# Changing an antibody interface against a PadR domain

The target is a PadR N-terminal domain-containing transcription regulator from Bacteroidota: MDVNNVKSQMRKGMLEYCIMLLLHKEPAYASDIIQKLKEAKLIVVEGTLYPLLTRLKNDDLLSYEWIESTQGPPRKYYKLTPKGEVFLGELEVSWRELNETVNHIANY

The starting binder is an antibody Fv: VH: QVQLVQSGAEVKKPGASVKVSCKAFGYSLDGVLTHWVRQAPGQGLEWVGWIYPKTGRIRYAQKFQGRVTMTRDTSISTAYMELSRLRSDDTAVYYCARWDTRTDRGLDSWGQGTMVTVSS VL: DIQMTQSPSSVSASVGDRVTIACQASQYIDDYLNWYQQRPGKAPQLLIYKASNLHSGVPSRFSGSGSGTDFTLTINSLQPEDFATYYCQQFLNGKLTFGGGTKLEIK

Binder residues carry H: for the heavy chain or L: for the light, and target residues have no prefix. Numbering is sequential along each chain.

The site centres on a helix running through Pro82 and Val93, where nonpolar surface lies among Glu85, Glu90 and Glu92. Nearby are His24 on another helix, Glu65 and Lys79 on strands, and Pro27, Asp60 and Thr81 in loops. All structures and binding outcomes here are computed, not measured.

## Valine in place of H:Tyr52, methionine in place of H:Thr101

Where does this variant stand against the starting design? Far behind in predicted binding.

In CDR-H2, H:Tyr52 rests against Val86 and Glu90, hydrogen bonding to the latter. In CDR-H3, H:Thr101 touches Pro82, Lys83 and Val86. The variant cannot be placed reliably on the target, and neither change can be blamed alone.

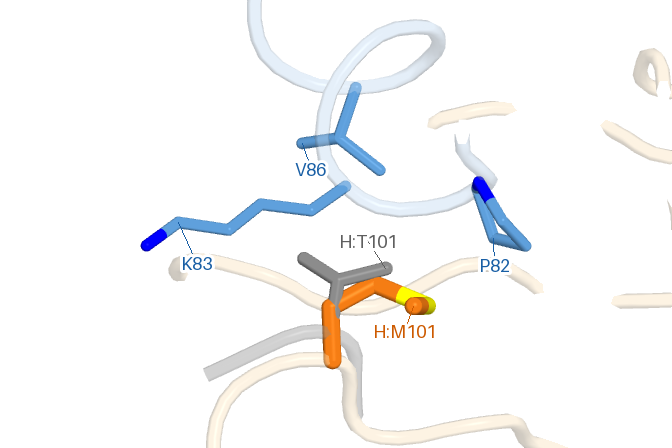
Methionine (orange) in place of H:Thr101 (gray), with target residues Pro82, Lys83 and Val86 in blue. The close-ups each come from a single predicted structure, whose polar contacts are dashed; only those that persist from model to model count as bonds in the text.

## Methionine in place of H:Thr55, glutamine in place of L:Leu92

Is there any binding benefit from this pair? None: it is a large predicted liability.

H:Thr55 in CDR-H2 lies against Gly89, Glu90 and Val93, while L:Leu92 in CDR-L3 grazes Ser63 and Lys79. Methionine may be too long to sit against the helix, but no dependable complex emerges to show this.

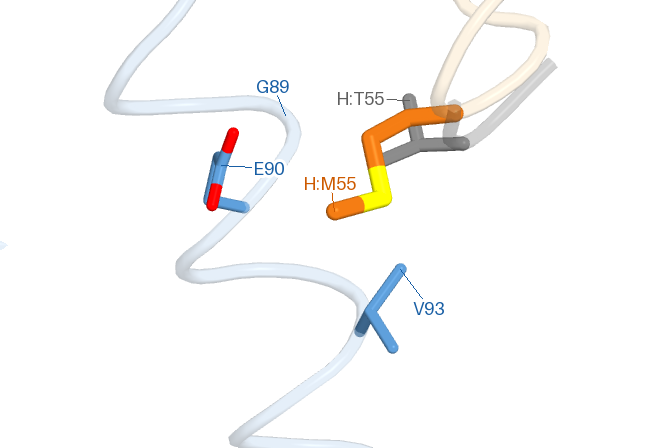
Methionine in place of H:Thr55, with Gly89, Glu90 and Val93.

## Valine in place of H:Thr101

Is this variant a stronger binder? No, it is predicted to bind about as well.

Valine keeps threonine's branched shape and its contacts with Pro82, Lys83 and Val86, so the hydroxyl seems dispensable. Elsewhere, L:Gln27 gains a hydrogen bond to Lys79. Threonine stays.

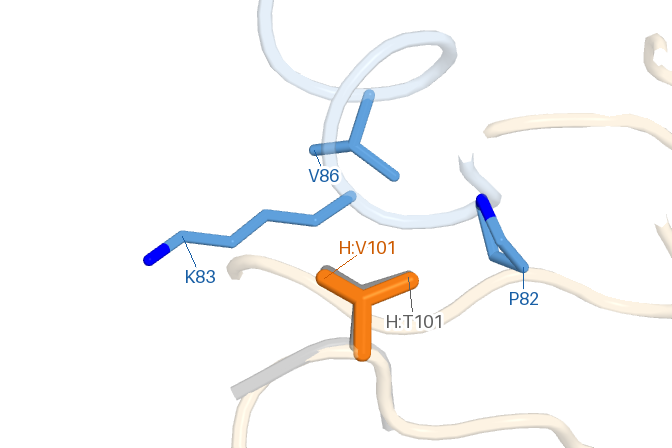
Valine in place of H:Thr101, with Pro82, Lys83 and Val86.

## Leucine in place of H:Thr101

Which binds more strongly, this variant or the current lead? The lead, by a wide predicted margin.

Threonine's fit at the start of the helix gives way to an uncertain binding mode. Valine is tolerated, whereas leucine and the methionine-containing pair fare badly, which suggests room for only a short side chain.

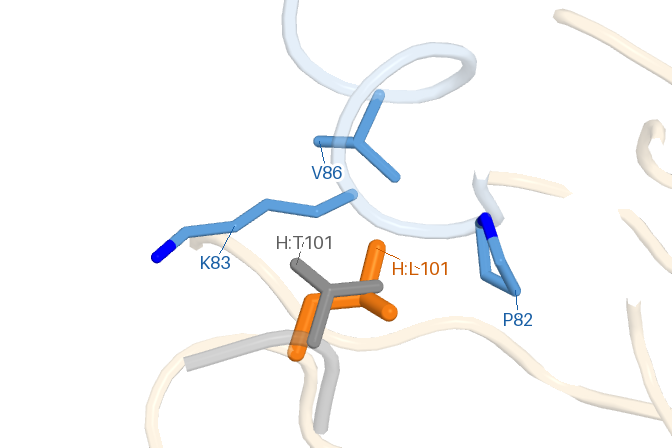
Leucine in place of H:Thr101, with Pro82, Lys83 and Val86.

## Isoleucine in place of L:Gln27

Is this an improvement or a regression? Neither; predicted binding is on par.

This CDR-L1 glutamine only brushes Lys79. Isoleucine lies against both Glu65 and Lys79, and the L:Gly94 backbone gains a hydrogen bond to Glu85. Nonpolar contact with charged residues may be worth little, and the change is dropped.

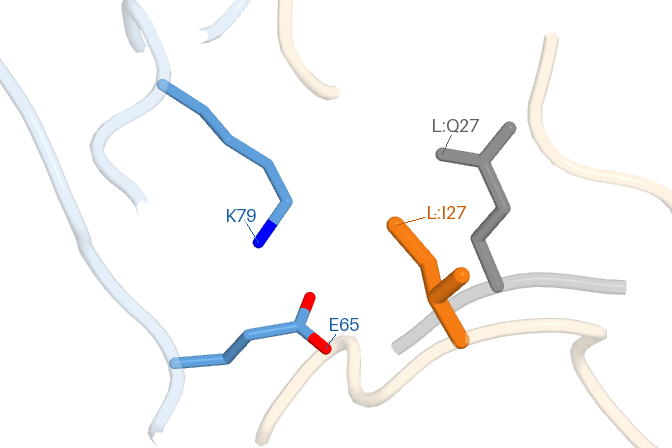
Isoleucine in place of L:Gln27, with Glu65 and Lys79.

## Arginine in place of L:Tyr28, tyrosine in place of L:Asn93

Where does this pair stand relative to the current lead? Its computed binding is far behind.

L:Tyr28 in CDR-L1 leans on Glu65 and hydrogen bonds to Lys79 through its own backbone. L:Asn93 in CDR-L3 sits against Pro27 and Lys79. The variant has no trustworthy placement, and this trial cannot separate the changes.

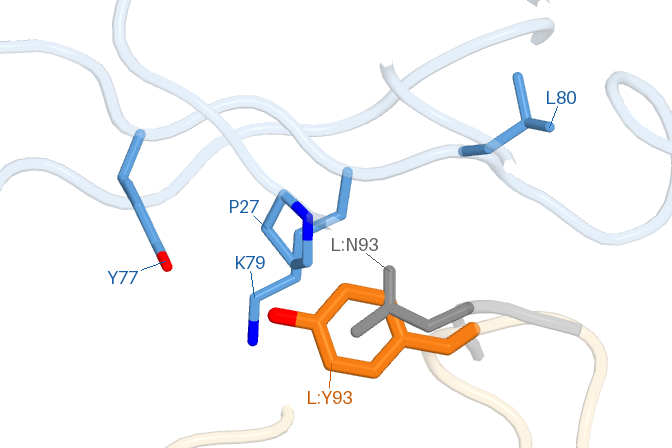
Tyrosine in place of L:Asn93, laid onto the earlier design's pose, with Pro27, Tyr77, Lys79 and Leu80.

## Threonine in place of H:Arg59, tyrosine in place of L:Gly94

Does binding benefit from these changes? No, they are predicted to do considerable harm.

H:Arg59 in CDR-H2 hydrogen bonds to the side chain and backbone of His24 and forms a salt bridge with Glu85, which L:Gly94 in CDR-L3 just reaches. Threonine lacks arginine's charge and length, and tyrosine needs much more room than glycine. Either could explain why no convincing complex appears.

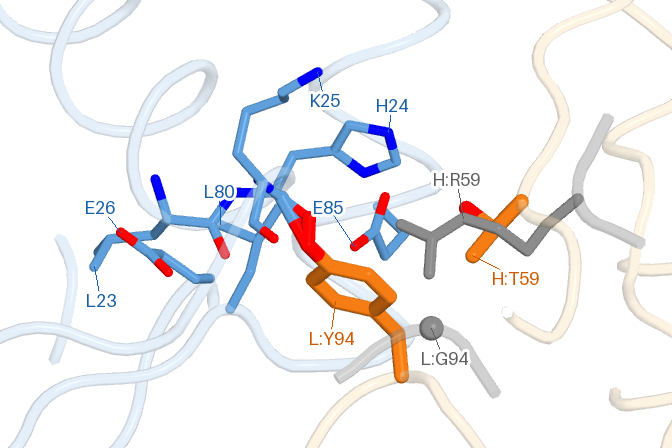
Tyrosine in place of L:Gly94 and threonine in place of H:Arg59, with His24, Leu80 and Glu85.

## Glutamine in place of H:Asp104

Does this make a stronger binder? No, its expected binding is about the same.

The CDR-H3 aspartate skims Pro82. Neutral glutamine hydrogen bonds to Asp60, as does L:Tyr32, and L:Gln27 bonds to Lys79. These new bonds may merely replace bonds to water. Aspartate is retained.

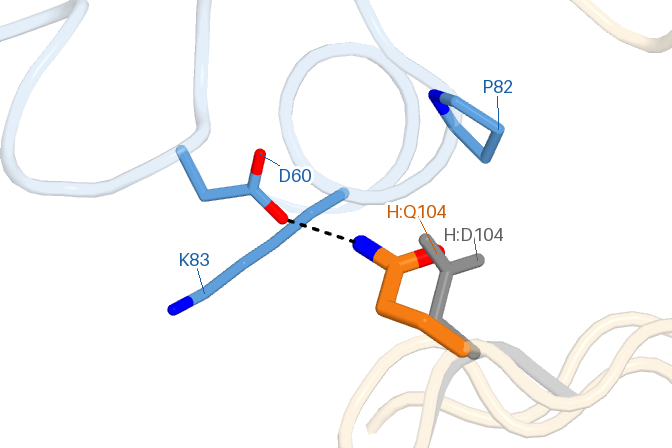
Glutamine in place of H:Asp104, with Asp60, Pro82 and Lys83.

## Tryptophan in place of L:Tyr28

Which ranks higher for binding, this variant or the current lead? They look equivalent in the prediction.

Tryptophan preserves the contact with Glu65 and the backbone hydrogen bond to Lys79. The larger ring finds no new partner, and tyrosine stays.

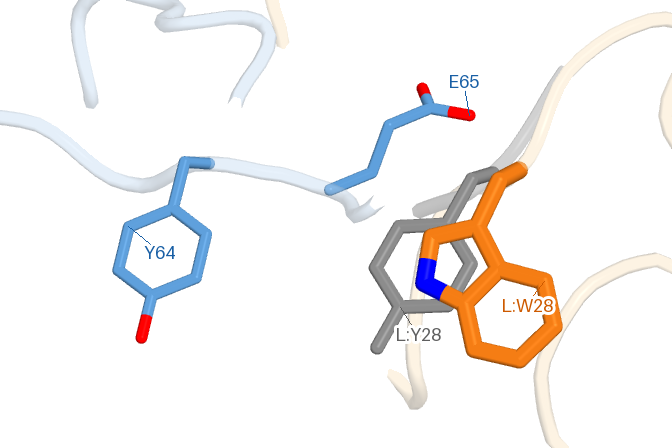
Tryptophan in place of L:Tyr28, with Tyr64 and Glu65.

## Tyrosine in place of L:Asn93

Alone, is this change an improvement or a regression? A large predicted regression.

Asparagine fits against Pro27 and Lys79, whereas the tyrosine variant cannot be positioned with confidence, perhaps because the ring is too bulky. This change could account for the earlier pair's result, leaving the effect of L:Arg28 unknown.

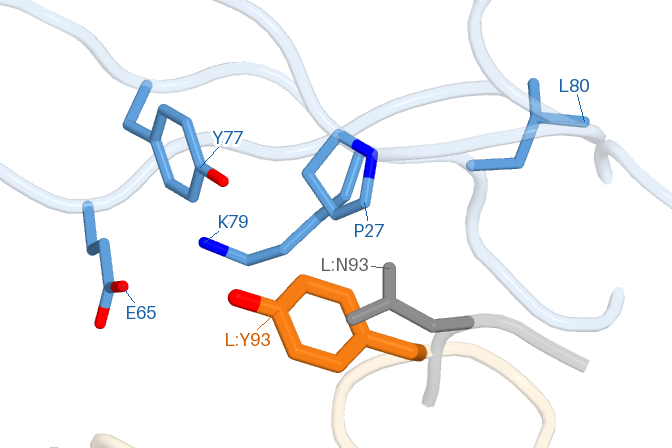
Tyrosine in place of L:Asn93, with Pro27, Glu65, Tyr77, Lys79 and Leu80.

## Valine in place of H:Thr55

Where does this variant stand against the current lead, still the starting design? Ahead in predicted binding, so it becomes the lead.

Valine keeps threonine's contacts with Gly89 and Val93 and gives up Glu90. Exchanging a hydroxyl for a methyl probably suits this nonpolar patch without adding methionine's length.

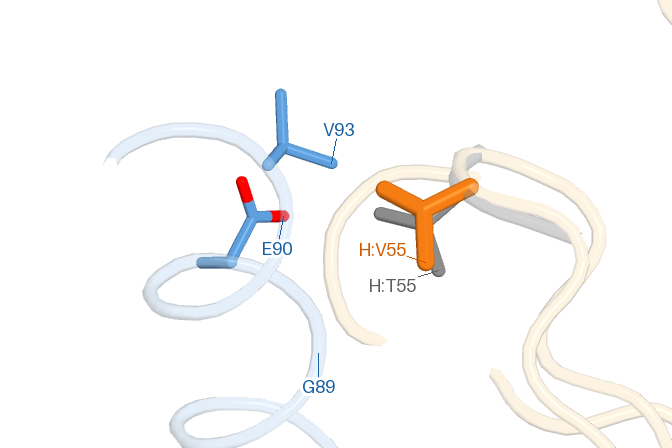
Valine in place of H:Thr55, with Gly89, Glu90 and Val93.

## Methionine in place of H:Tyr52

Is there any binding benefit here? Yes, a predicted benefit, and the change joins H:Val55 in the lead.

Methionine loses tyrosine's hydrogen bond to Glu90 but still touches Val86 and Glu90, and adds Gly89. A flexible chain may settle better over the flat spot that glycine leaves on the helix. Valine, tried here only in a pair, would have less reach.

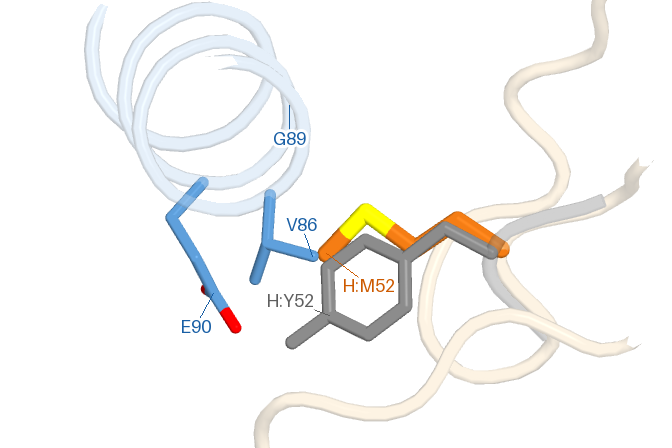
Methionine in place of H:Tyr52, with Val86, Gly89 and Glu90.

## Methionine in place of H:Arg57

Is this variant a stronger binder? No, it is modelled as binding about equally well.

This CDR-H2 arginine hydrogen bonds to His24, lies against Leu88 and forms a salt bridge with Glu92. Methionine instead touches Glu85 and Gly89, which may offset those losses. Arginine stays.

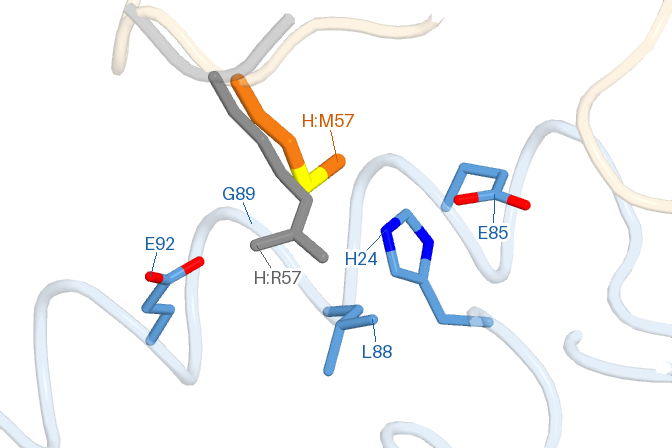
Methionine in place of H:Arg57, with His24, Glu85, Leu88, Gly89 and Glu92.

## Tyrosine in place of H:Trp99, arginine in place of L:Tyr32

Which binds more strongly, this pair or the current lead? The variant is predicted to be stronger, and both changes are carried forward.

In CDR-H3, tyrosine rests on Pro82 as tryptophan does. In CDR-L1, L:Tyr32 touches Thr81 and Pro82; arginine keeps Thr81 and forms a salt bridge with Asp60. Elsewhere, H:Asp30 is no longer close to the like charge of Glu90, though H:Asp104 now lies near Asp60. The salt bridge is a plausible contributor, but neither change is isolated.

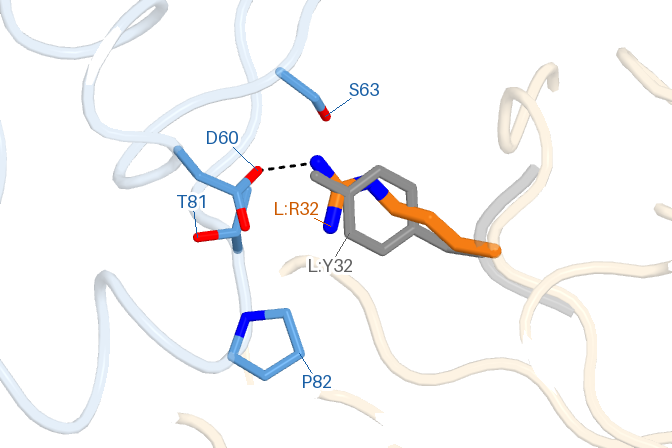
Arginine in place of L:Tyr32, with Asp60, Ser63, Thr81 and Pro82.

## Methionine in place of H:Arg57, tryptophan in place of H:Tyr99

Is this pair an improvement or a regression? A large regression in predicted binding, so the lead stands.

In the current lead, H:Arg57 forms salt bridges with Glu85 and Glu92, hydrogen bonds to His24 and the Glu85 backbone, and touches Leu88. Methionine offers only packing against Glu85 and Gly89. Losing this richer network may cost more than it does in the earlier lead. Restoring H:Trp99 could also contribute, although either ring contacts Pro82.

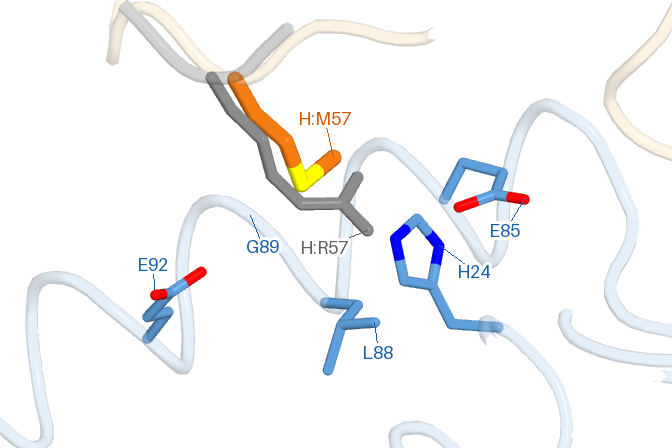
Methionine in place of H:Arg57, shown with His24, Glu85, Leu88, Gly89 and Glu92.

## The resulting design

The best design carries H:Met52, H:Val55, H:Tyr99 and L:Arg32. It is predicted to bind far better than the start, with moderate confidence in its modelled interface.

Its sequence is: VH: QVQLVQSGAEVKKPGASVKVSCKAFGYSLDGVLTHWVRQAPGQGLEWVGWIMPKVGRIRYAQKFQGRVTMTRDTSISTAYMELSRLRSDDTAVYYCARYDTRTDRGLDSWGQGTMVTVSS VL: DIQMTQSPSSVSASVGDRVTIACQASQYIDDRLNWYQQRPGKAPQLLIYKASNLHSGVPSRFSGSGSGTDFTLTINSLQPEDFATYYCQQFLNGKLTFGGGTKLEIK

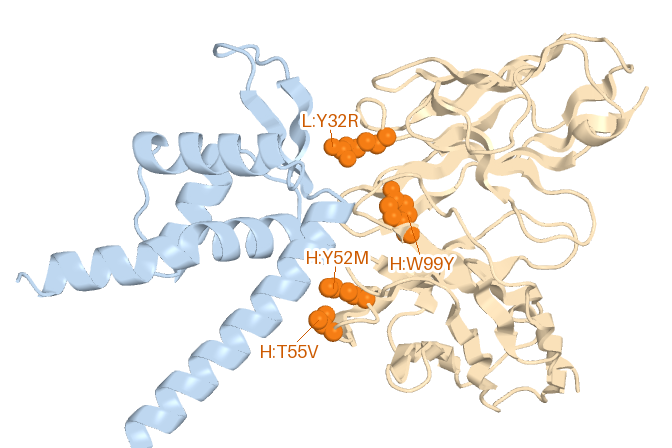
The whole final complex, with the target pale blue, the binder pale orange and side chains that differ from the start as orange spheres.

## What this target wants

Along the helix face of Val86, Gly89 and Val93, the predictions favor fitted nonpolar side chains: flexible H:Met52 and compact H:Val55. Around Pro82 they favor a short residue such as H:Thr101, with H:Tyr99 and L:Phe91 supplying aromatic contact.

The favored design meets the target's acids with positive charges: H:Lys54 at Glu90, H:Arg57 at Glu85 and Glu92, and L:Arg32 at Asp60, the last supported only together with H:Tyr99. H:Arg59 holds His24, and either L:Tyr28 or L:Trp28 serves beside Glu65.

The predictions argue against extra bulk at H:Thr101 or L:Asn93 and, less directly, against removing H:Arg57 or H:Arg59 alongside other changes. Added hydrogen bonds alone do not ensure a predicted gain.